Fitting a minibinder to a DUF3168 protein

A phenylalanine on a strand marks this site on a DUF3168 domain-containing protein, alongside a leucine and a largely polar loop. All structures and outcomes here are computed predictions and may not reflect real binding.

Target: MNPYEELFETVIEYCKKTGYSTFDYLPDESQGYPFIMVGDQINNDIYAKDFVTGTSNLTIHVFAEYNYRAEVATIMEQIQQLIPKFITTNHYLFGLTGSSSNILGETADSIQLQHGRLILDFNLR

Starting binder: SDEEQLFQLAIHALRVGYEAAGIDVTTAELAAQFDSPEEVMKSIEEDAPDPEASLRELAELLEEFNQ

Backbone model:
């Protein structure tokens, strides 16, 4: 199986452990806040002589109503505390090599939101 | 927790030995058989299909984990 797909599915499982609604797609407007969306994934294969390894950059999105910025920050911290230094998937091991985050206000379909992004870097071991 | 991480690293190292021996198994299947990292490490030494491959992987992972 594709190692990056296994990583993606495993990160979704970690996000679900927070107890917040977690999606691998952006839900429609009927979805209540807050929620988590595991979305953007940028993968780079690194070709070695006898094997392929790689890196994966994965963005975890957290959405809340505009006046709940602190809730977004708390949810992202909960996710970050749950995601360990090493992640085992069914067939692979990934190491967490970096993280960054931001929270930005935005408007979507006339609704004011806080949008947090937790950006995680992994390497395939 | 550090114990949970050690457990997962040991399970991965055990799976590497199964793979080296040509036996297809998932980490979830292996993890169901053990309750602690010590039990997994004991299995690597006593019962694993390729103890040398598993121990080599485990040593590398533990060195990195302790950084």
């Amino acid at each position: 199986m594709n190692p990056y797909e296994e990583l993606f599915e495993t990160v979704i499982e970690y996000c679900k452990k927070t107890g917040y609604s977690t999606f691998d797609y952006l839900p429609d407007e009927s979805q209540g806040y807050p929620f988590i969306m595991v979305g953007d994934q940028i993968n780079n294969d690194i070709y070695a002589k006898d094997f392929v390894t790689g890196t994966s950059n994965l963005t975890i999105h957290v959405f809340a109503e505009y006046n709940y910025r602190a809730e977004v920050a708390t949810i992202m911290e909960q996710i970050q505390q749950l995601i360990p230094k090493f992640i085992t998937t069914n067939h692979y091991l990934f190491g967490l090599t970096g993280s960054s985050s931001n929270i930005l206000g935005e408007t979507a379909d006339s609704i004011q939101l806080q949008h947090g992004r937790l950006i995680l870097d992994f390497n395939l071991r | 927790s550090d114990e949970e991480q050690l457990f997962q690293l040991a399970i991965h190292a055990l799976r590497v030995g199964y793979e080296a021996a040509g036996i297809d198994v998932t980490t979830a299947e292996l993890a169901a058989q053990f309750d602690s990292p010590e039990e997994v490490m004991k299995s690597i030494e006593e019962d694993a299909p390729d103890p040398e491959a598993s121990l080599r992987e485990l040593a590398e992972l533990l060195e990195e984990f302790n950084q």

The helical binder meets the target's Phe86 and Leu93 with helices 1 and 4, while the start of helix 2 lies against target Asn90. Every edit is to the binder, and each design builds on the best design so far.

Problem: Binder Asp24 grazes target His91, Leu61 touches target Leu93, and Glu64 contacts target Phe86 and Arg125. What happens with asparagine, threonine and valine in their respective places?

Solution: Computed binding goes down. Target Arg125 bonds with binder Thr61 and Glu57, but Val64 makes no lasting contact. The new polar links probably cannot repay the lost packing.

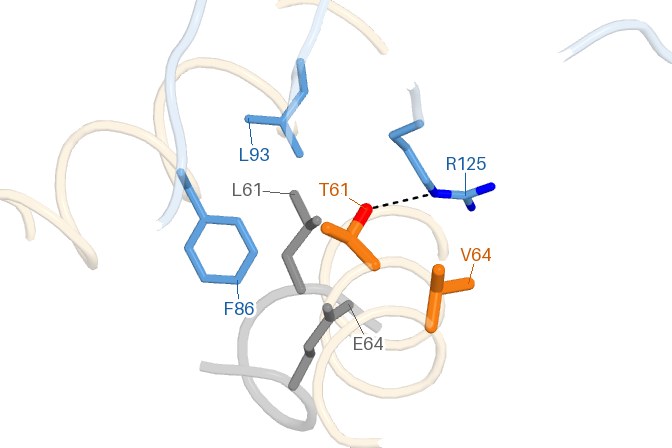
Threonine and valine in place of Leu61 and Glu64, with old side chains gray, new ones orange, and target Phe86, Leu93 and Arg125 blue. In every panel, a dashed line is a polar contact in that particular model; the text counts only contacts that most of the models share.

Problem: Binder Gln8 hydrogen-bonds to target Thr88, while Val25 and Gln67 only skim the site. How do arginine, aspartate and asparagine fare in their respective places?

Solution: This is a predicted loss. The binder cannot be placed reliably, so contacts offer no explanation.

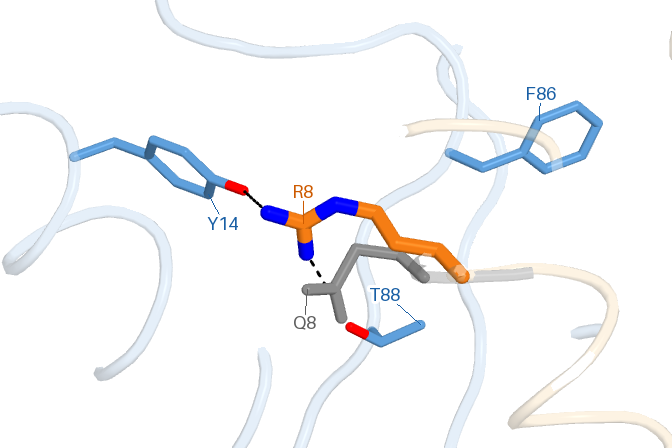
Arginine in place of Gln8, with target Tyr14, Phe86 and Thr88.

Problem: Binder Thr27, in helix 2, hydrogen-bonds to the backbone of target Thr89 and Asn90. What does serine do in its place?

Solution: The design is predicted to bind more tightly, and the edit stays. Ser27 keeps the backbone bond to Asn90 and settles against that residue, perhaps because dropping a methyl group allows a closer fit.

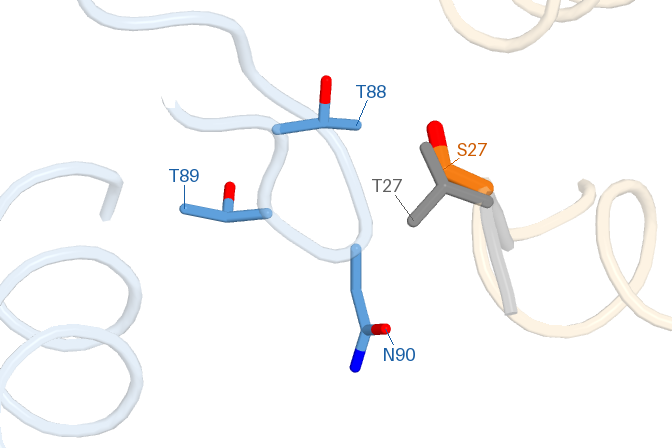
Serine in place of Thr27, with target Thr88, Thr89 and Asn90.

Problem: Binder His12 rests on target Tyr92 and Leu93, and Glu64 forms a salt bridge with target Arg125. What about methionine in place of His12, glutamine in place of Glu64, and threonine back in place of Ser27?

Solution: A large predicted loss follows, with an uncertain pose. Threonine is tolerated in the starting binder, so suspicion falls on losing the ring or the charge.

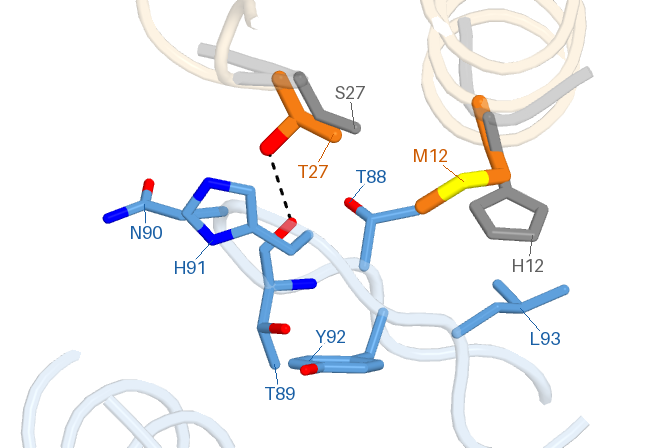
Methionine and threonine in place of His12 and Ser27, with target Thr88 through Leu93.

Problem: Binder Gln8 has a backbone hydrogen bond with target Thr88. What comes of leucine there, plus lysines in place of Gln33 and Ala59, both off the interface?

Solution: Computed binding drops sharply. Leu8 hardly reaches target Phe86 and Thr88, and binder Ser27 stops packing against target Asn90. Leucine may suit this polar spot poorly, though the lysines could contribute.

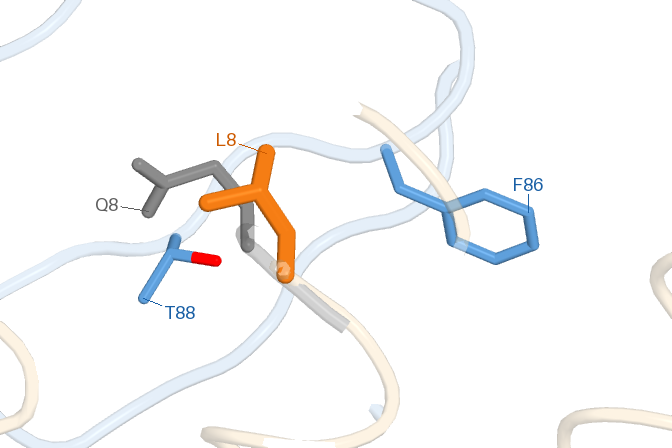
Leucine in place of Gln8, with target Phe86 and Thr88.

Problem: Binder Leu9 spans target Phe86 and Leu93, Phe65 touches Phe86, and Asp24 grazes target His91. What about isoleucine in place of Leu9, tryptophan in place of Phe65, and leucine in place of Asp24?

Solution: The combination is expected to hurt badly. Trp65 adds contact with target Lys85, but Ile9 loses Leu93. Branching nearer the backbone may keep isoleucine from spanning the patch.

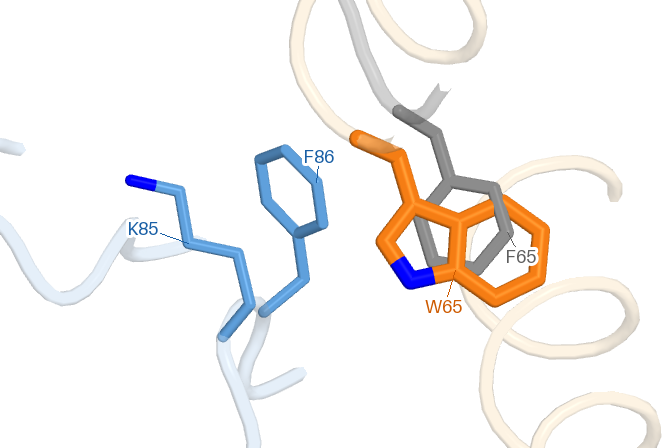
Tryptophan in place of Phe65, with target Lys85 and Phe86.

Problem: Binder Ala53, in helix 4, has no lasting target contact. Does glutamate in its place matter?

Solution: Predicted binding is essentially unchanged, plausibly because Glu53 finds no partner either. Alanine stays.

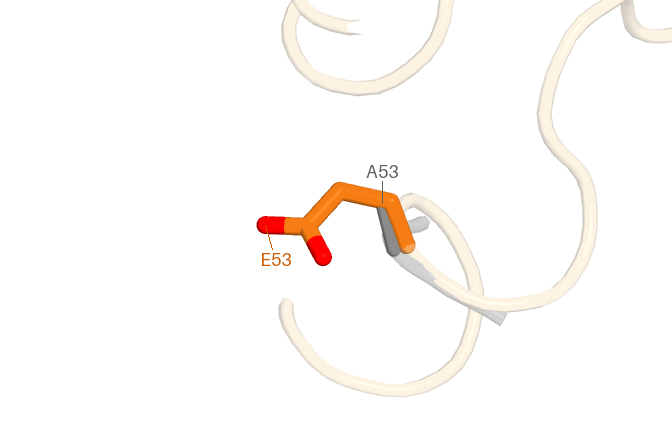
Glutamate in place of Ala53, with no target residue nearby.

Problem: Binder Ala28 brushes target Asn90, while Ala53 and Glu57 lack steady contacts. What follows from serine in place of Ala28, glutamate in place of Ala53, and isoleucine in place of Glu57?

Solution: Computed binding goes up, and all three edits carry forward. Ser28 hydrogen-bonds to Asn90 through backbone and side chain, and binder Glu64 gains a backbone bond to target Lys85. A hydroxyl meeting asparagine's amide is a likely reason, though serine is not tested alone.

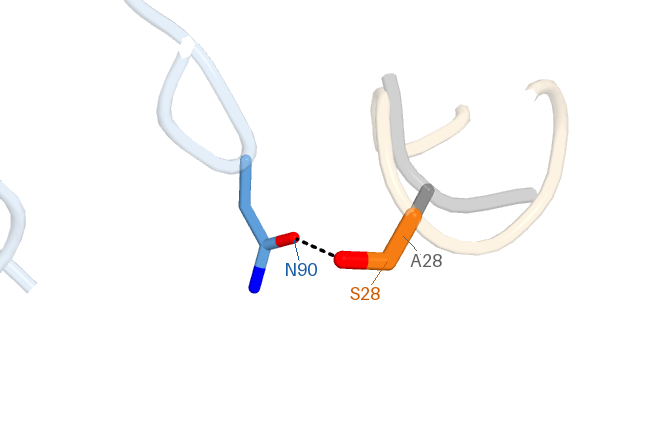
Serine in place of Ala28, with target Asn90.

Problem: Binder Asp50 sits in a loop, off the interface. What does isoleucine do in its place?

Solution: The prediction holds about level, and the edit is dropped. Ile50 does not engage the target either.

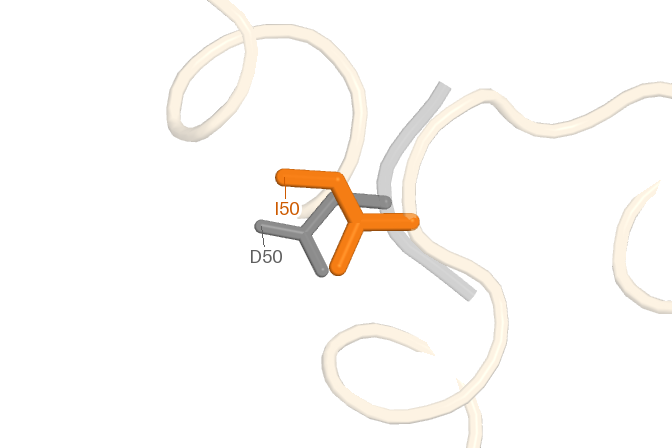
Isoleucine in place of Asp50, with no target residue nearby.

Problem: Binder Ser27 now hydrogen-bonds to the backbone of target Thr89 and Asn90. How does leucine fare in its place?

Solution: The design is predicted to bind more weakly. Leu27 reaches target Thr88, His91 and Tyr92 but loses the Thr89 bond, while binder His12 and Arg15 lose packing against Tyr92 and His91. The bulkier side chain seems to displace its neighbors.

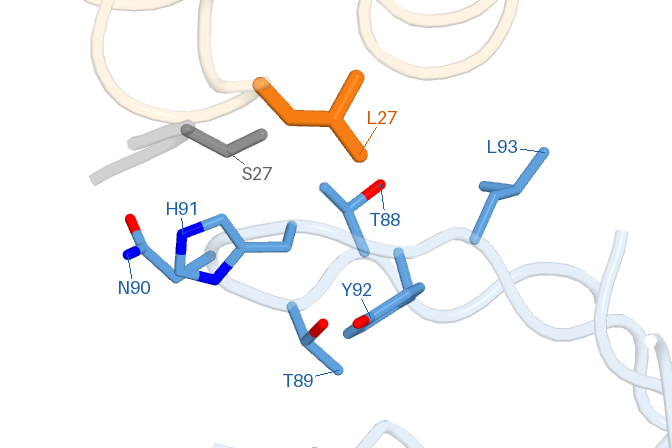
Leucine in place of Ser27, with target Thr88 through Leu93.

Problem: Binder His12, Arg15 and Ser27 together contact the target from Thr89 to Leu93, with Arg15 bonding to the backbone of His91. What happens with alanine in place of each?

Solution: The predicted loss is large, and no dependable pose emerges. Trimming all three probably removes much of the grip on this loop.

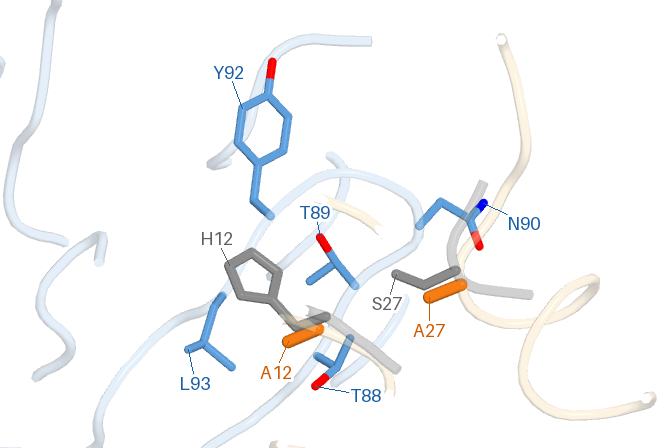
Alanines in place of Ser27 and His12, with target Thr88, Thr89, Asn90, Tyr92 and Leu93.

Problem: Binder Leu6 and Ala20 in helix 1, and Met41 in helix 3, have no stable target contacts. What about arginines in place of Leu6 and Met41, and glutamate in place of Ala20?

Solution: The set is computed to be favorable and becomes the best design so far. The new residues stay off the target, and binder His12 loses target Tyr92, so the contacts do not explain the gain.

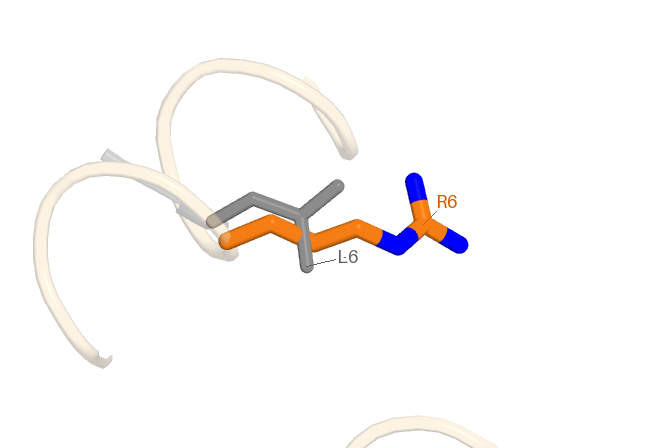
Arginine in place of Leu6, with no target residue nearby.

Problem: Binder Gln8 now leans on target Thr88, Leu9 spans target Phe86 and Leu93, and Glu64 holds target Lys85, Phe86 and Arg125. How do asparagine, phenylalanine and leucine fare in their respective places?

Solution: Predicted binding is far weaker. Asn8 and Leu64 make only glancing contact, and Phe9 misses Leu93. Shorter reach, altered shape and the lost salt bridge may all contribute.

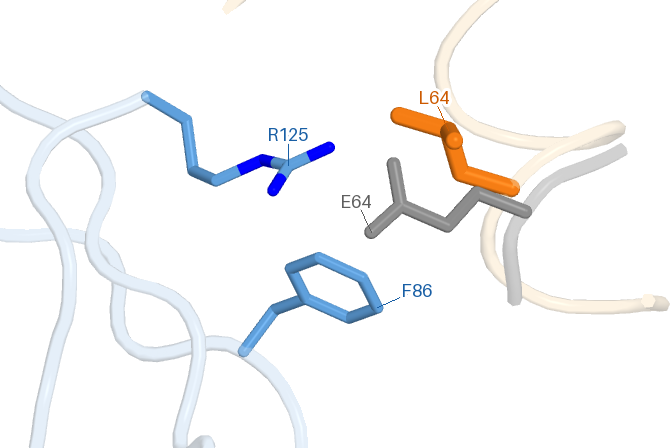
Leucine in place of Glu64, with target Phe86 and Arg125.

Problem: Binder Thr26 lies against target Asn90. What about tyrosine there, with serine in place of Gln8 and valine in place of Leu9, which face target Thr88, Phe86 and Leu93?

Solution: These edits are computed to be strongly unfavorable, leaving the pose in doubt. The shorter side chains may fall short of the strands, or tyrosine may crowd the loop.

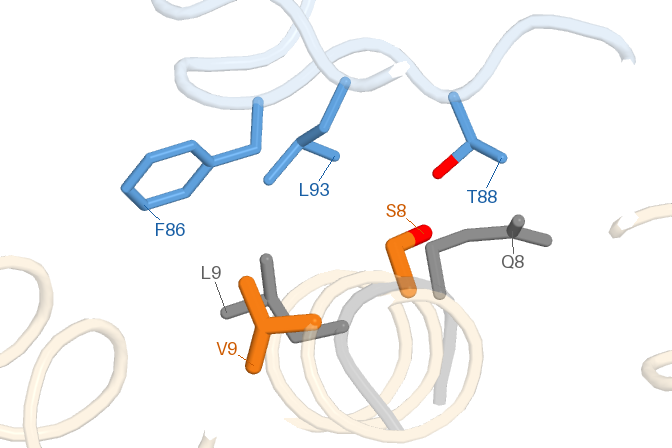
Valine and serine in place of Leu9 and Gln8, with target Phe86, Thr88 and Leu93.

Problem: Binder Gln5 touches target Pro84 and Phe86, bonding to the latter's backbone. What follows from glutamate there, valine in place of Thr26 beside target Asn90, and leucine in place of the salt-bridging Glu64?

Solution: Computed binding falls steeply. Val26 adds target His91, but Glu5 keeps only Pro84 and Leu64 loses the salt bridge. Glutamate cannot donate a hydrogen bond as glutamine does, which may be part of the cost.

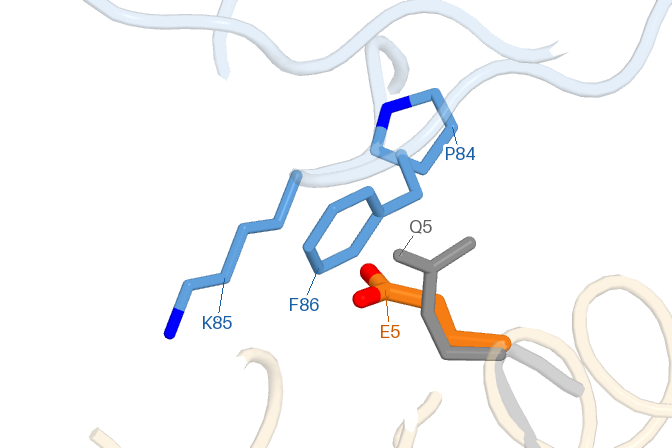
Glutamate in place of Gln5, with target Pro84, Lys85 and Phe86.

Problem: What does asparagine alone do in place of Thr26, the binder loop residue against target Asn90?

Solution: It is expected to hurt. Asn26 touches both Asn90 and target His91, but binder Ser28 loses its backbone bond to Asn90, suggesting a shift in the loop's fit.

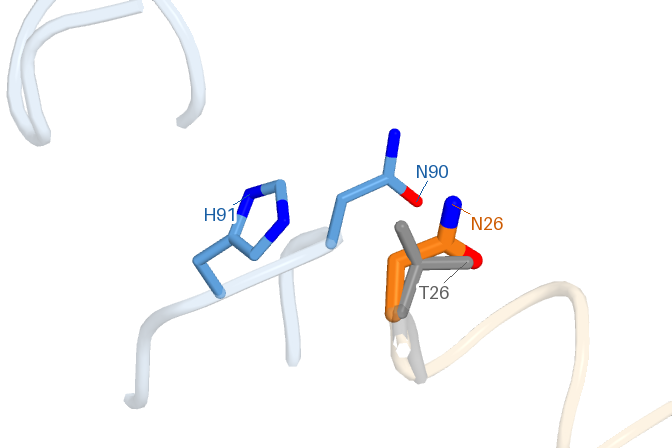
Asparagine in place of Thr26, with target Asn90 and His91.

Problem: Binder His12, Arg15 and Ser28 contact target Leu93, His91 and Asn90, respectively. What about asparagine in place of His12 and alanines in place of the other two?

Solution: The result is a large predicted loss with no trustworthy placement. Losing packing and hydrogen-bonding groups together is the probable cause.

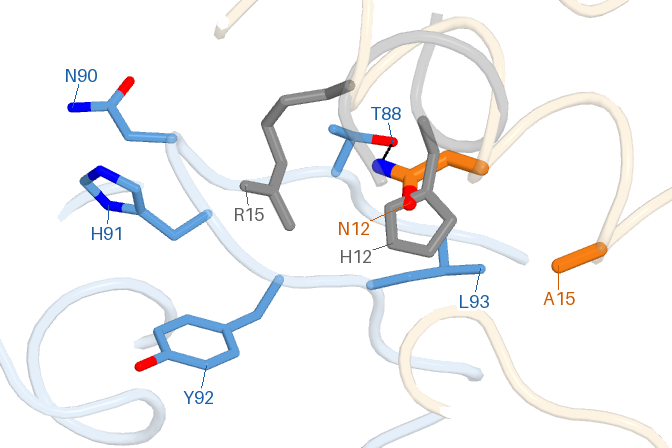
Asparagine and alanine in place of His12 and Arg15, with target Thr88 and Asn90 through Leu93.

Problem: Binder Gln8 rests against target Thr88. How does arginine fare in its place, with no other edit?

Solution: Computed binding goes down. Arg8 still touches Thr88, so the contacts leave the loss unexplained.

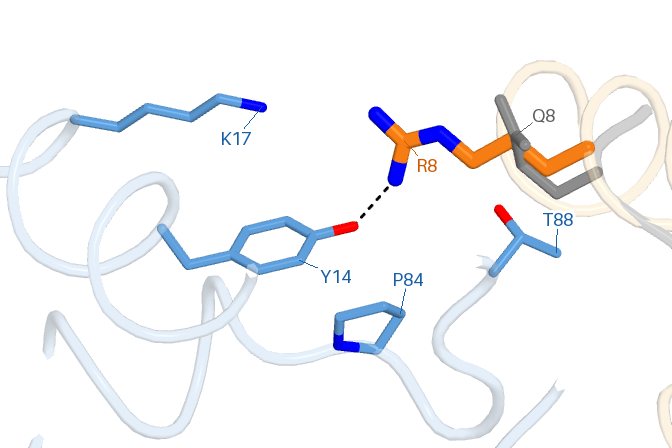
Arginine in place of Gln8, with target Tyr14, Lys17, Pro84 and Thr88.

The best design overall carries Arg6, Glu20, Ser27, Ser28, Arg41, Glu53 and Ile57. It is predicted to bind far more tightly than the start, with a confidently modelled interface.

Final binder: SDEEQRFQLAIHALRVGYEEAGIDVTSSELAAQFDSPEEVRKSIEEDAPDPEESLRILAELLEEFNQ

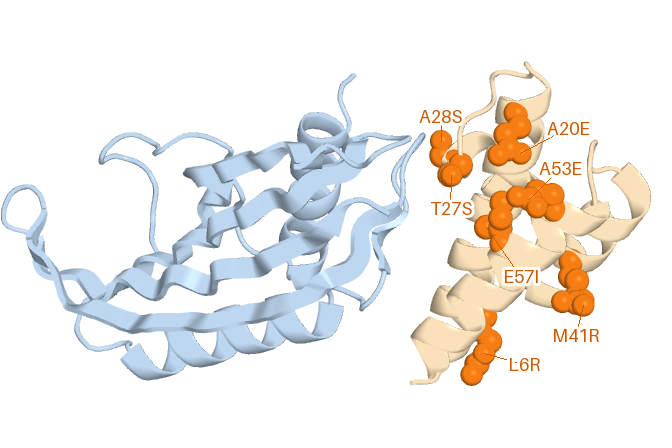
The final complex, with the target pale blue, the binder pale orange, and side chains that differ from the start as orange spheres.

The predictions favor hydrophobic cover over target Phe86 and Leu93, supplied by binder Leu9, Leu61 and Phe65, with His12 alongside. Around that patch, they favor a hydrogen-bond donor at binder Gln5, glutamine at position 8, and an acidic Glu64 facing target Arg125. Along the target's loop, they favor binder Arg15 reaching target His91, and small hydroxyl-bearing residues, Thr26, Ser27 and Ser28, against target Asn90.

Single edits argue against arginine at binder position 8, asparagine at 26 and leucine at 27. Combined edits suggest, less directly, that one should avoid reshaping Leu9, neutralizing Glu64, or replacing His12 and Arg15. At this loop, the predictions favor preserving hydrogen bonds over simply touching more of the target.